Biochemist: The target is a DUF3107 domain-containing protein from Actinomycetota.

Its sequence is: MRREVSIGFSGGQVLSARMDEDALRTLTGALGGQGWHEVTLEDGAVRLRLDEVVYVRVDASAHRVGFG

The starting nanobody, numbered sequentially along its chain, is: EVQLVESGGGLVQPGGSLRLSCAASGFAISINYMSWVRQAPGKGLEWIGRINVDGTTAYNPSLESLVTISRDNSKNTLYLQMNSLRAEDTATYYCARNILIIVSPDVEELYAVWGQGTTVTVSS

Backbone model:
């Protein structure tokens, strides 16, 4: 299952992405750490600085069949 | 180096007031979420409240009438004003830089950087 996720950074930038549950769990488990972390997206990957993350927002209404 | 240093603790009489300070270095509090947390002797951690990047605040409902969180971005310093103190407010008070994990309507506080704490004792 994929989730709609927004990652906010201390500089004000926001990365919006769709991530599967495993990628999201890996990211949230790494939060509070330092250094580069690779985030797997639908069609690629991005590296982000963990020490620059200030929030992770997960869309509560993600479903496999519909839109709310 | 990233560091948080709390100060302003001490002995206070019941009914008294106290303002705690948290000096931050190595990062700007103005662009981070910051929380106050306390730990009474022999107890677990209790979240007091948070100041958001936009300056708005959120509080533990059980403490909301007793506390006020503020900041001075020019001094990179976070404050906790406490009023009408009681013996159960005896605790070590910490400030923290936190990351929010938001799964609406729930918000989880992840404390990324901690201070050393400042101890408040409320006793007659």
């Amino acid at each position: 299952m994929r989730r709609e996720v927004s990652i906010g950074f201390s500089g004000g930038q926001v990365l919006s992405a769709r991530m599967d549950e495993d990628a999201l769990r890996t990211l949230t488990g790494a939060l509070g750490g330092q250094g580069w972390h690779e985030v797997t997206l639908e069609d690629g990957a991005v590296r982000l600085r963990l020490d620059e993350v200030v929030y992770v927002r997960v869309d509560a209404s993600a479903h496999r069949v519909g839109f709310g | 180096e990233v560091q948080l240093v709390e100060s302003g603790g001490g002995l206070v009489q019941p009914g008294g007031s106290l303002r705690l300070s948290c000096a931050a270095s190595g990062f700007a509090i103005s662009i981070n979420y910051m929380s106050w947390v306390r730990q009474a002797p022999g107890k677990g951690l209790e979240w007091i409240g948070r100041i958001n990047v936009d300056g708005t605040t959120a509080y533990n409902p059980s403490l909301e009438s007793l506390v006020t969180i503020s900041r001075d971005n020019s001094k990179n310093t976070l404050y906790l004003q406490m009023n009408s103190l009681r013996a159960e407010d005896t605790a070590t008070y910490y400030c923290a830089r936190n990351i929010l994990i938001i799964v609406s309507p729930d918000v989880e506080e992840l404390y990324a950087v901690w201070g050393q704490g400042t101890t408040v004792t409320v006793s007659s």

Structural biologist: All structures and binding outcomes here are computed predictions, not measurements.

Biochemist: Could you say whether the first trial, L100Y with I102W in the binder, is favourable for binding?

Structural biologist: No, it is predicted to be unfavourable, so the starting design remains the current lead. In the binder's CDR3 loop, L100 forms backbone hydrogen bonds with target V54 and V56, and I102 with V56 and V58. The variant cannot be placed reliably. Bulky rings may disturb this strand pairing, though neither change is tested alone here.

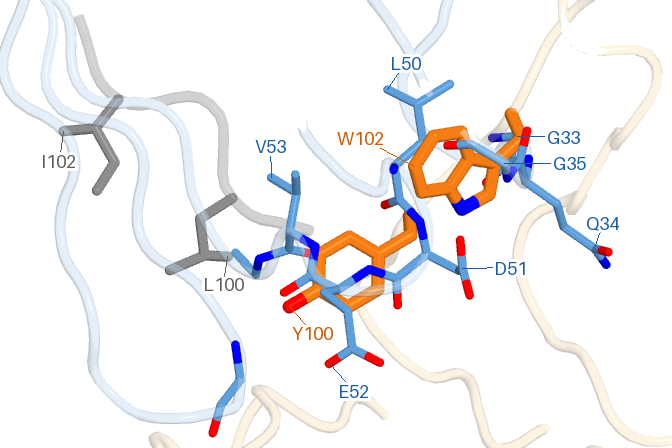
L100Y and I102W laid onto the earlier pose, with old side chains gray, new ones orange, and target residues, including S10 and V54, blue. In every panel, a dashed line is a polar contact in that particular model; the discussion ignores those that don't recur across predictions.

Biochemist: Is P105D an improvement or a regression?

Structural biologist: A predicted improvement, and it is carried forward. Neither proline nor aspartate holds a steady target contact, but neighbouring binder S104 gains a backbone hydrogen bond with target V58. Removing the rigid proline may let the pairing extend.

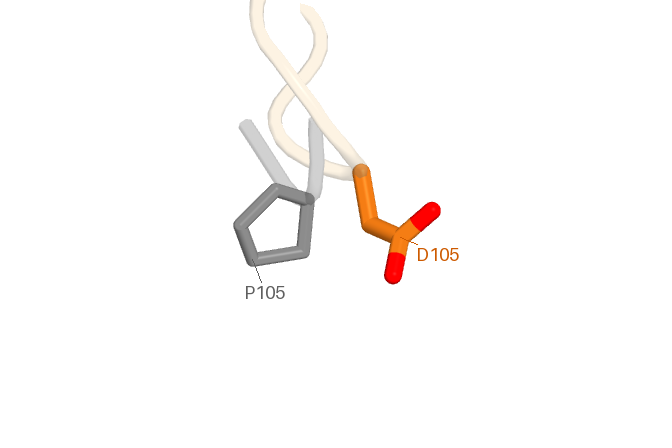
P105D, with no target residue close enough to draw.

Biochemist: Does I101W hurt binding?

Structural biologist: Yes, it hurts predicted binding, so I101 stays. The isoleucine rests against target L31, whereas the tryptophan variant has no dependable placement. Its ring may be too large for that spot.

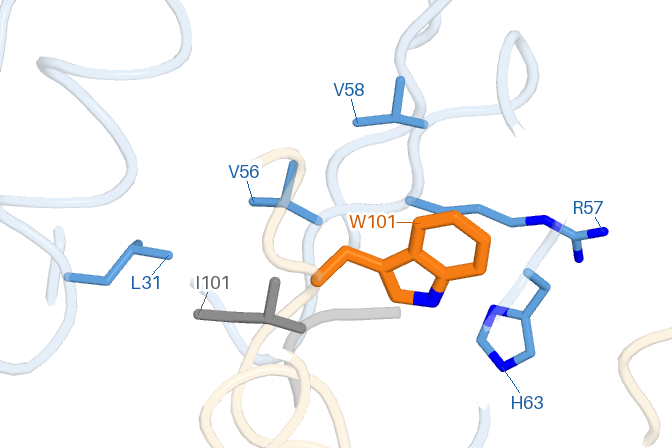
I101W with target L31, V56, R57, V58 and H63.

Biochemist: Is L110H with A112Q favourable or unfavourable?

Structural biologist: Strongly unfavourable in the prediction, and both are dropped. Binder L110 lies against target L31, and binder A112 against target G32. With polar replacements, the binding arrangement becomes uncertain. Lost hydrophobic contact or crowding could be responsible.

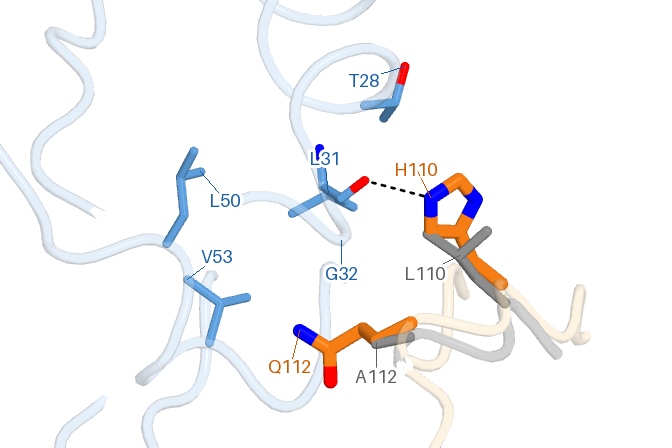
L110H and A112Q with target T28, L31, G32, L50 and V53.

Biochemist: Is L110V harmful or helpful?

Structural biologist: Neither, apparently: predicted binding is about the same, and the current lead keeps leucine. Valine still reaches target L31, and binder I101 adds contact with target T28. A smaller aliphatic side chain seems sufficient.

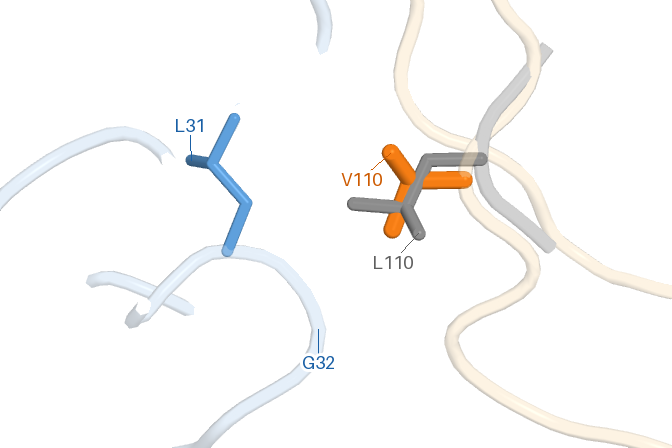
L110V with target L31 and G32.

Biochemist: Could you say whether I102E is a favourable change?

Structural biologist: No, it is predicted to be very unfavourable, so I102 stays. Besides pairing through its backbone, isoleucine leans on target R57. Glutamate might seem a natural partner for arginine, but no trustworthy arrangement emerges. Isoleucine's nonpolar surface and preference for strands may matter more than charge.

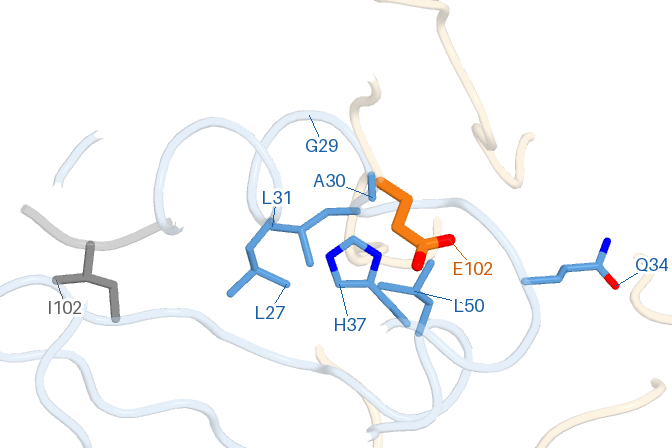
I102E laid onto the earlier pose, with target residues including L27, A30 and L31.

Biochemist: Is N32Y with V53I an improvement or a regression over the current lead?

Structural biologist: A large predicted improvement, and both are kept. In CDR1, N32 only grazes target V54, while tyrosine lies against target S10 and V54 and hydrogen-bonds to the D51 backbone. In CDR2, binder V53 has no steady contact, while isoleucine reaches target V54. Binder R97 loses its hydrogen bonds to the backbone of target D51 and V53. Fuller burial of V54 may outweigh that loss, but the credit belongs to the pair.

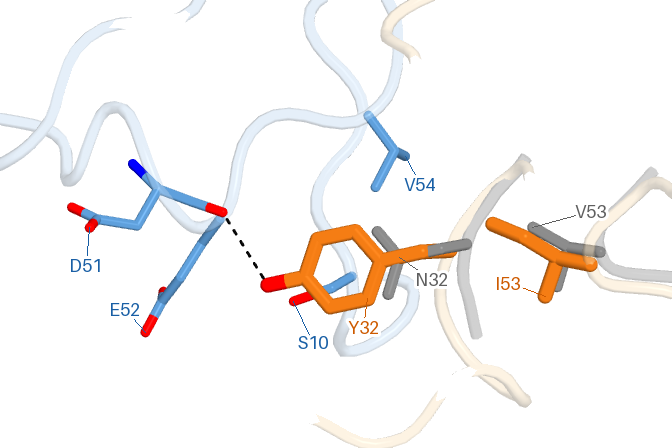
Binder N32Y and V53I with target S10, D51, E52 and V54.

Biochemist: Does R97W with I101L hurt binding?

Structural biologist: Yes, predicted binding suffers badly, and neither is kept. Binder residue 97 only brushes target D51 either way, while residue 101 moves from target L31 to V56 and the binder shifts position. The pair may spoil the fit of CDR3.

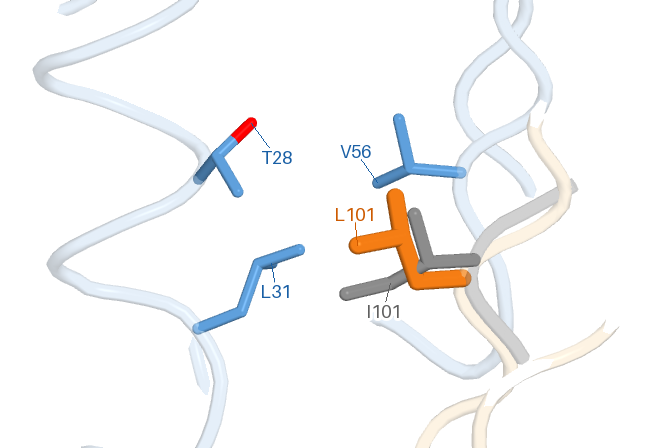
I101L with target T28, L31 and V56.

Biochemist: Is L100Q favourable or unfavourable?

Structural biologist: Very unfavourable, as modelled, so leucine stays. The backbone hydrogen bonds with target V54 and V56 persist, so the contacts don't explain the loss. Leucine's hydrophobic character may contribute something beyond the pairing.

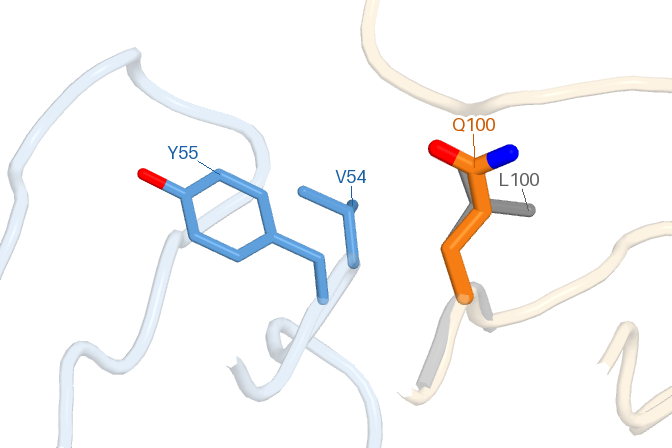
L100Q with target V54 and Y55.

Biochemist: Is Y32P with N98R harmful or helpful?

Structural biologist: Very harmful, the prediction suggests, and both are discarded. In the current lead, Y32 engages target S10, V54 and D51, while binder N98 skims V54. The variant finds no convincing position. Proline removes the ring and hydroxyl and constrains the backbone, although the arginine could also contribute.

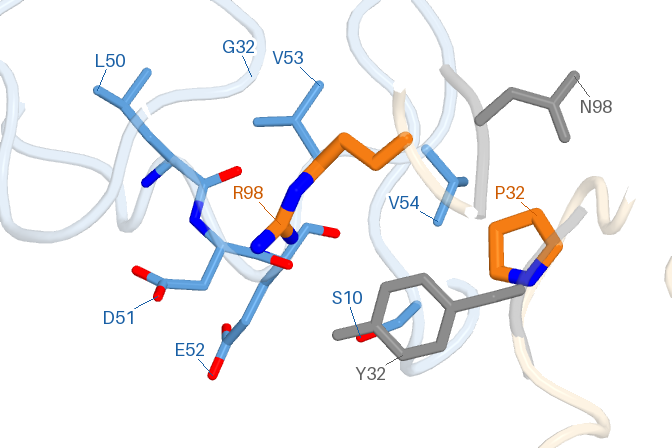
Y32P and N98R laid onto the earlier pose, with target residues including S10, D51 and V54.

Biochemist: Could you say whether Y32W with L110F is favourable?

Structural biologist: No, it is computed to be highly unfavourable, so neither is adopted. Tryptophan touches target S10, E52, V53 and V54 but lacks tyrosine's hydrogen bond to D51, and binder I53 loses target V54. Phenylalanine still meets target L31. The lost interactions may outweigh the added ones, but either change could be costly.

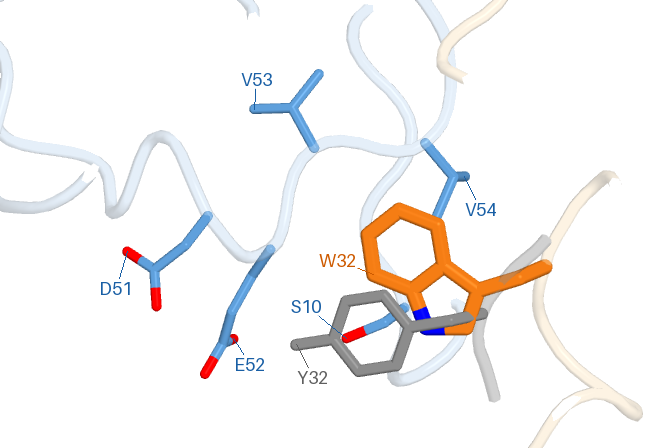
Y32W with target S10, D51, E52, V53 and V54.

Biochemist: Is L110N an improvement or a regression?

Structural biologist: A predicted regression, so L110 remains. Asparagine makes only glancing contact with target L31, where leucine sits firmly. Given that valine is tolerated, this position appears to prefer a nonpolar side chain.

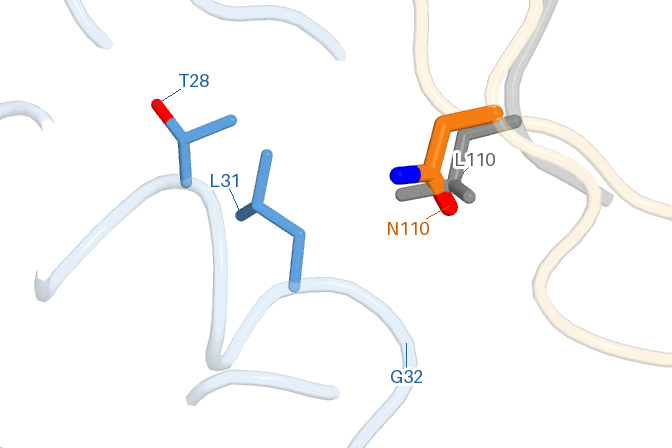
L110N with target T28, L31 and G32.

Biochemist: Does Y33M hurt binding?

Structural biologist: Yes, it greatly hurts modelled binding, and Y33 stays. This CDR1 tyrosine covers target V54 and Y55. Methionine keeps V54 but trades Y55 for F67, while binder N52 and I102 pick up target F67 and V65, respectively. Those additions apparently cannot replace the aromatic contact with Y55.

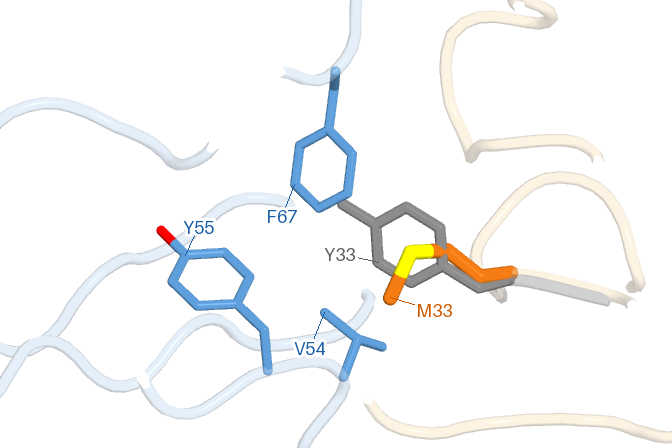
Y33M with target V54, Y55 and F67.

Biochemist: Is I31K with V103E favourable or unfavourable?

Structural biologist: Favourable in the prediction, and both join the current lead. Binder residue 31 contacts target S10 before and after. In CDR3, V103 scarcely reaches target V58, whereas glutamate forms a salt bridge with target R3. That charge pairing is a plausible reason, though no trial separates the two changes.

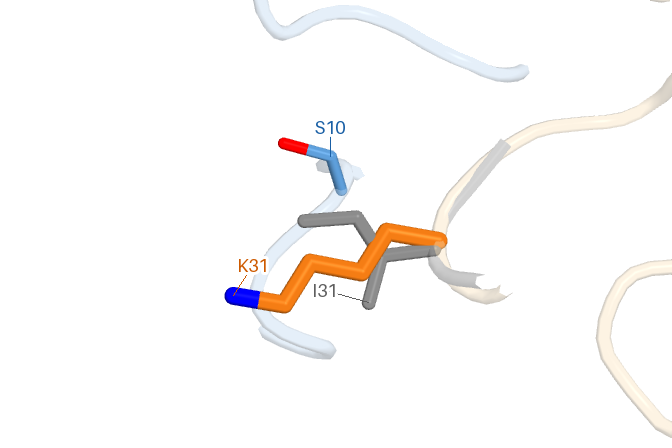
I31K with target S10.

Biochemist: Is A112R harmful or helpful?

Structural biologist: Very harmful, according to the prediction, so alanine stays. It makes only slight contact with target G32. Arginine presses against G32, hydrogen-bonds to the backbone of target G32 and G33, and forms a salt bridge with target D51. These gains don't explain the result; confining a long, charged side chain may cost more than they return.

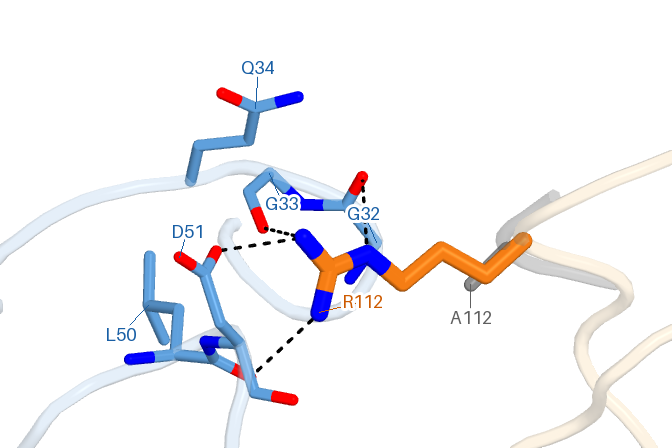
A112R with target G32, G33, Q34, L50 and D51.

Biochemist: Could you say whether Y33E is favourable?

Structural biologist: No, it is expected to be strongly unfavourable, and it is dropped. Tyrosine's contacts with target V54 and Y55 give way to an uncertain arrangement. A carboxylate probably suits this largely nonpolar patch poorly, and the methionine result suggests that hydrophobicity alone is not enough.

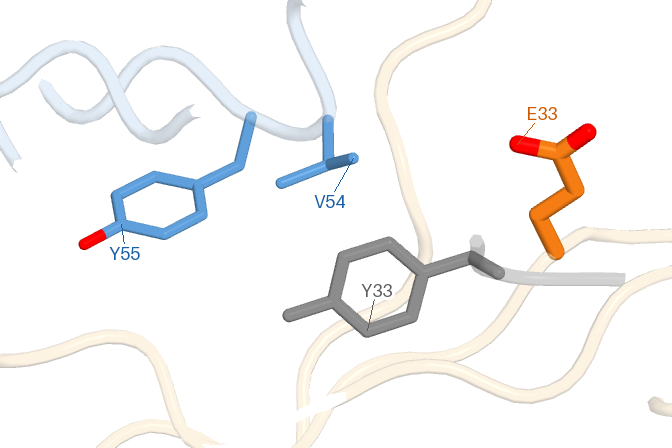
Y33E with target V54 and Y55.

Biochemist: Is Y33N with L100K an improvement or a regression?

Structural biologist: A large predicted regression, leaving the current lead unchanged. Binder Y33 sits against target V54 and Y55, and binder L100 pairs with target V54 and V56, but the variant cannot be positioned with confidence. The loss fits the earlier single changes at both positions, though its division between them is unknown.

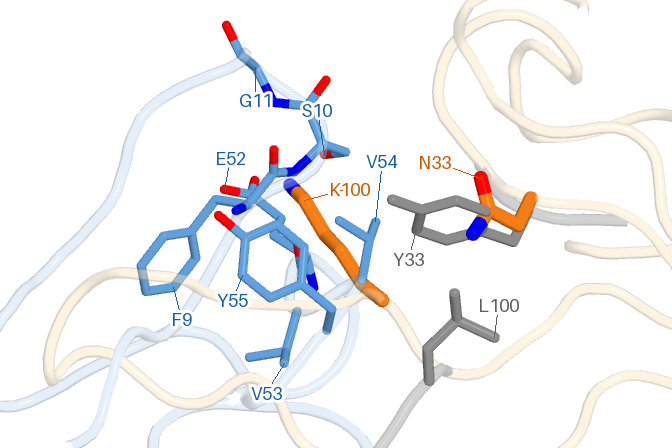
L100K and Y33N laid onto the earlier pose, with target residues including S10, V54 and Y55.

Biochemist: Does I102Y hurt binding?

Structural biologist: Yes, predicted binding falls sharply, so isoleucine stays. Tyrosine keeps the backbone hydrogen bond with target V56, but loses the one with V58 and the contact with R57 as the binder shifts. The ring may fit poorly along the paired strands.

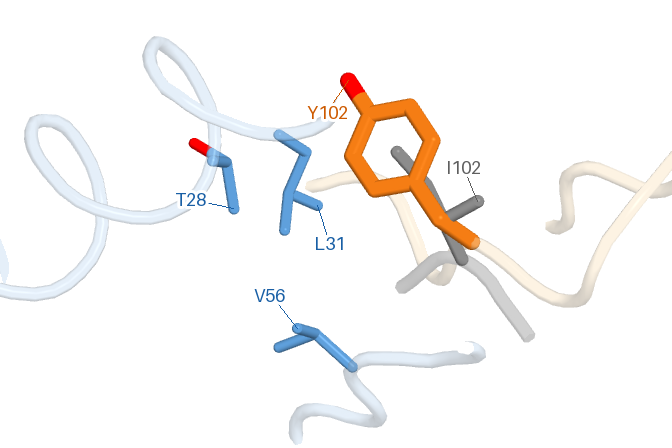
I102Y with the old binder laid onto the new pose, showing target T28, L31 and V56.

Biochemist: Which design is best overall?

Structural biologist: The one carrying I31K, N32Y, V53I, V103E and P105D. Its predicted binding is far better than the starting design's, and its interface is modelled with moderate confidence.

Its sequence is: EVQLVESGGGLVQPGGSLRLSCAASGFAISKYYMSWVRQAPGKGLEWIGRINIDGTTAYNPSLESLVTISRDNSKNTLYLQMNSLRAEDTATYYCARNILIIESDDVEELYAVWGQGTTVTVSS

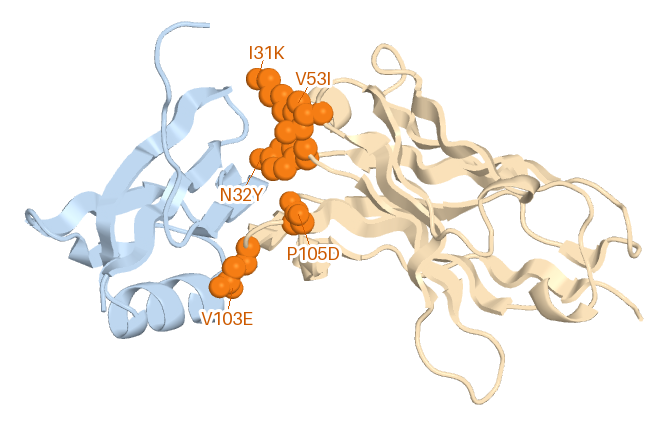
The final complex, with the target pale blue, the binder pale orange and side chains that differ from the start as orange spheres.

Biochemist: What does this target want from a binder?

Structural biologist: The predictions favour a CDR3 that runs alongside the target's strand, with binder L100, I102 and S104 bonding to the backbone of V54, V56 and V58. Aspartate is preferred to proline at binder position 105. Aliphatic side chains at 99, 101 and 110 cover target L31, with valine tolerated at 110.

They also favour binder Y32, Y33 and I53 around target V54, with Y32 bonding to target D51 and Y33 meeting target Y55. Binder E103, favoured in combination with K31, supplies a negative charge opposite target R3.

They argue against tryptophan at binder position 101, tyrosine or glutamate at 102, polar replacements at 100 or 110, arginine at 112, and giving up the tyrosine at 33. Preserving the strand pairing and its nonpolar surroundings appears to matter more than simply adding contacts.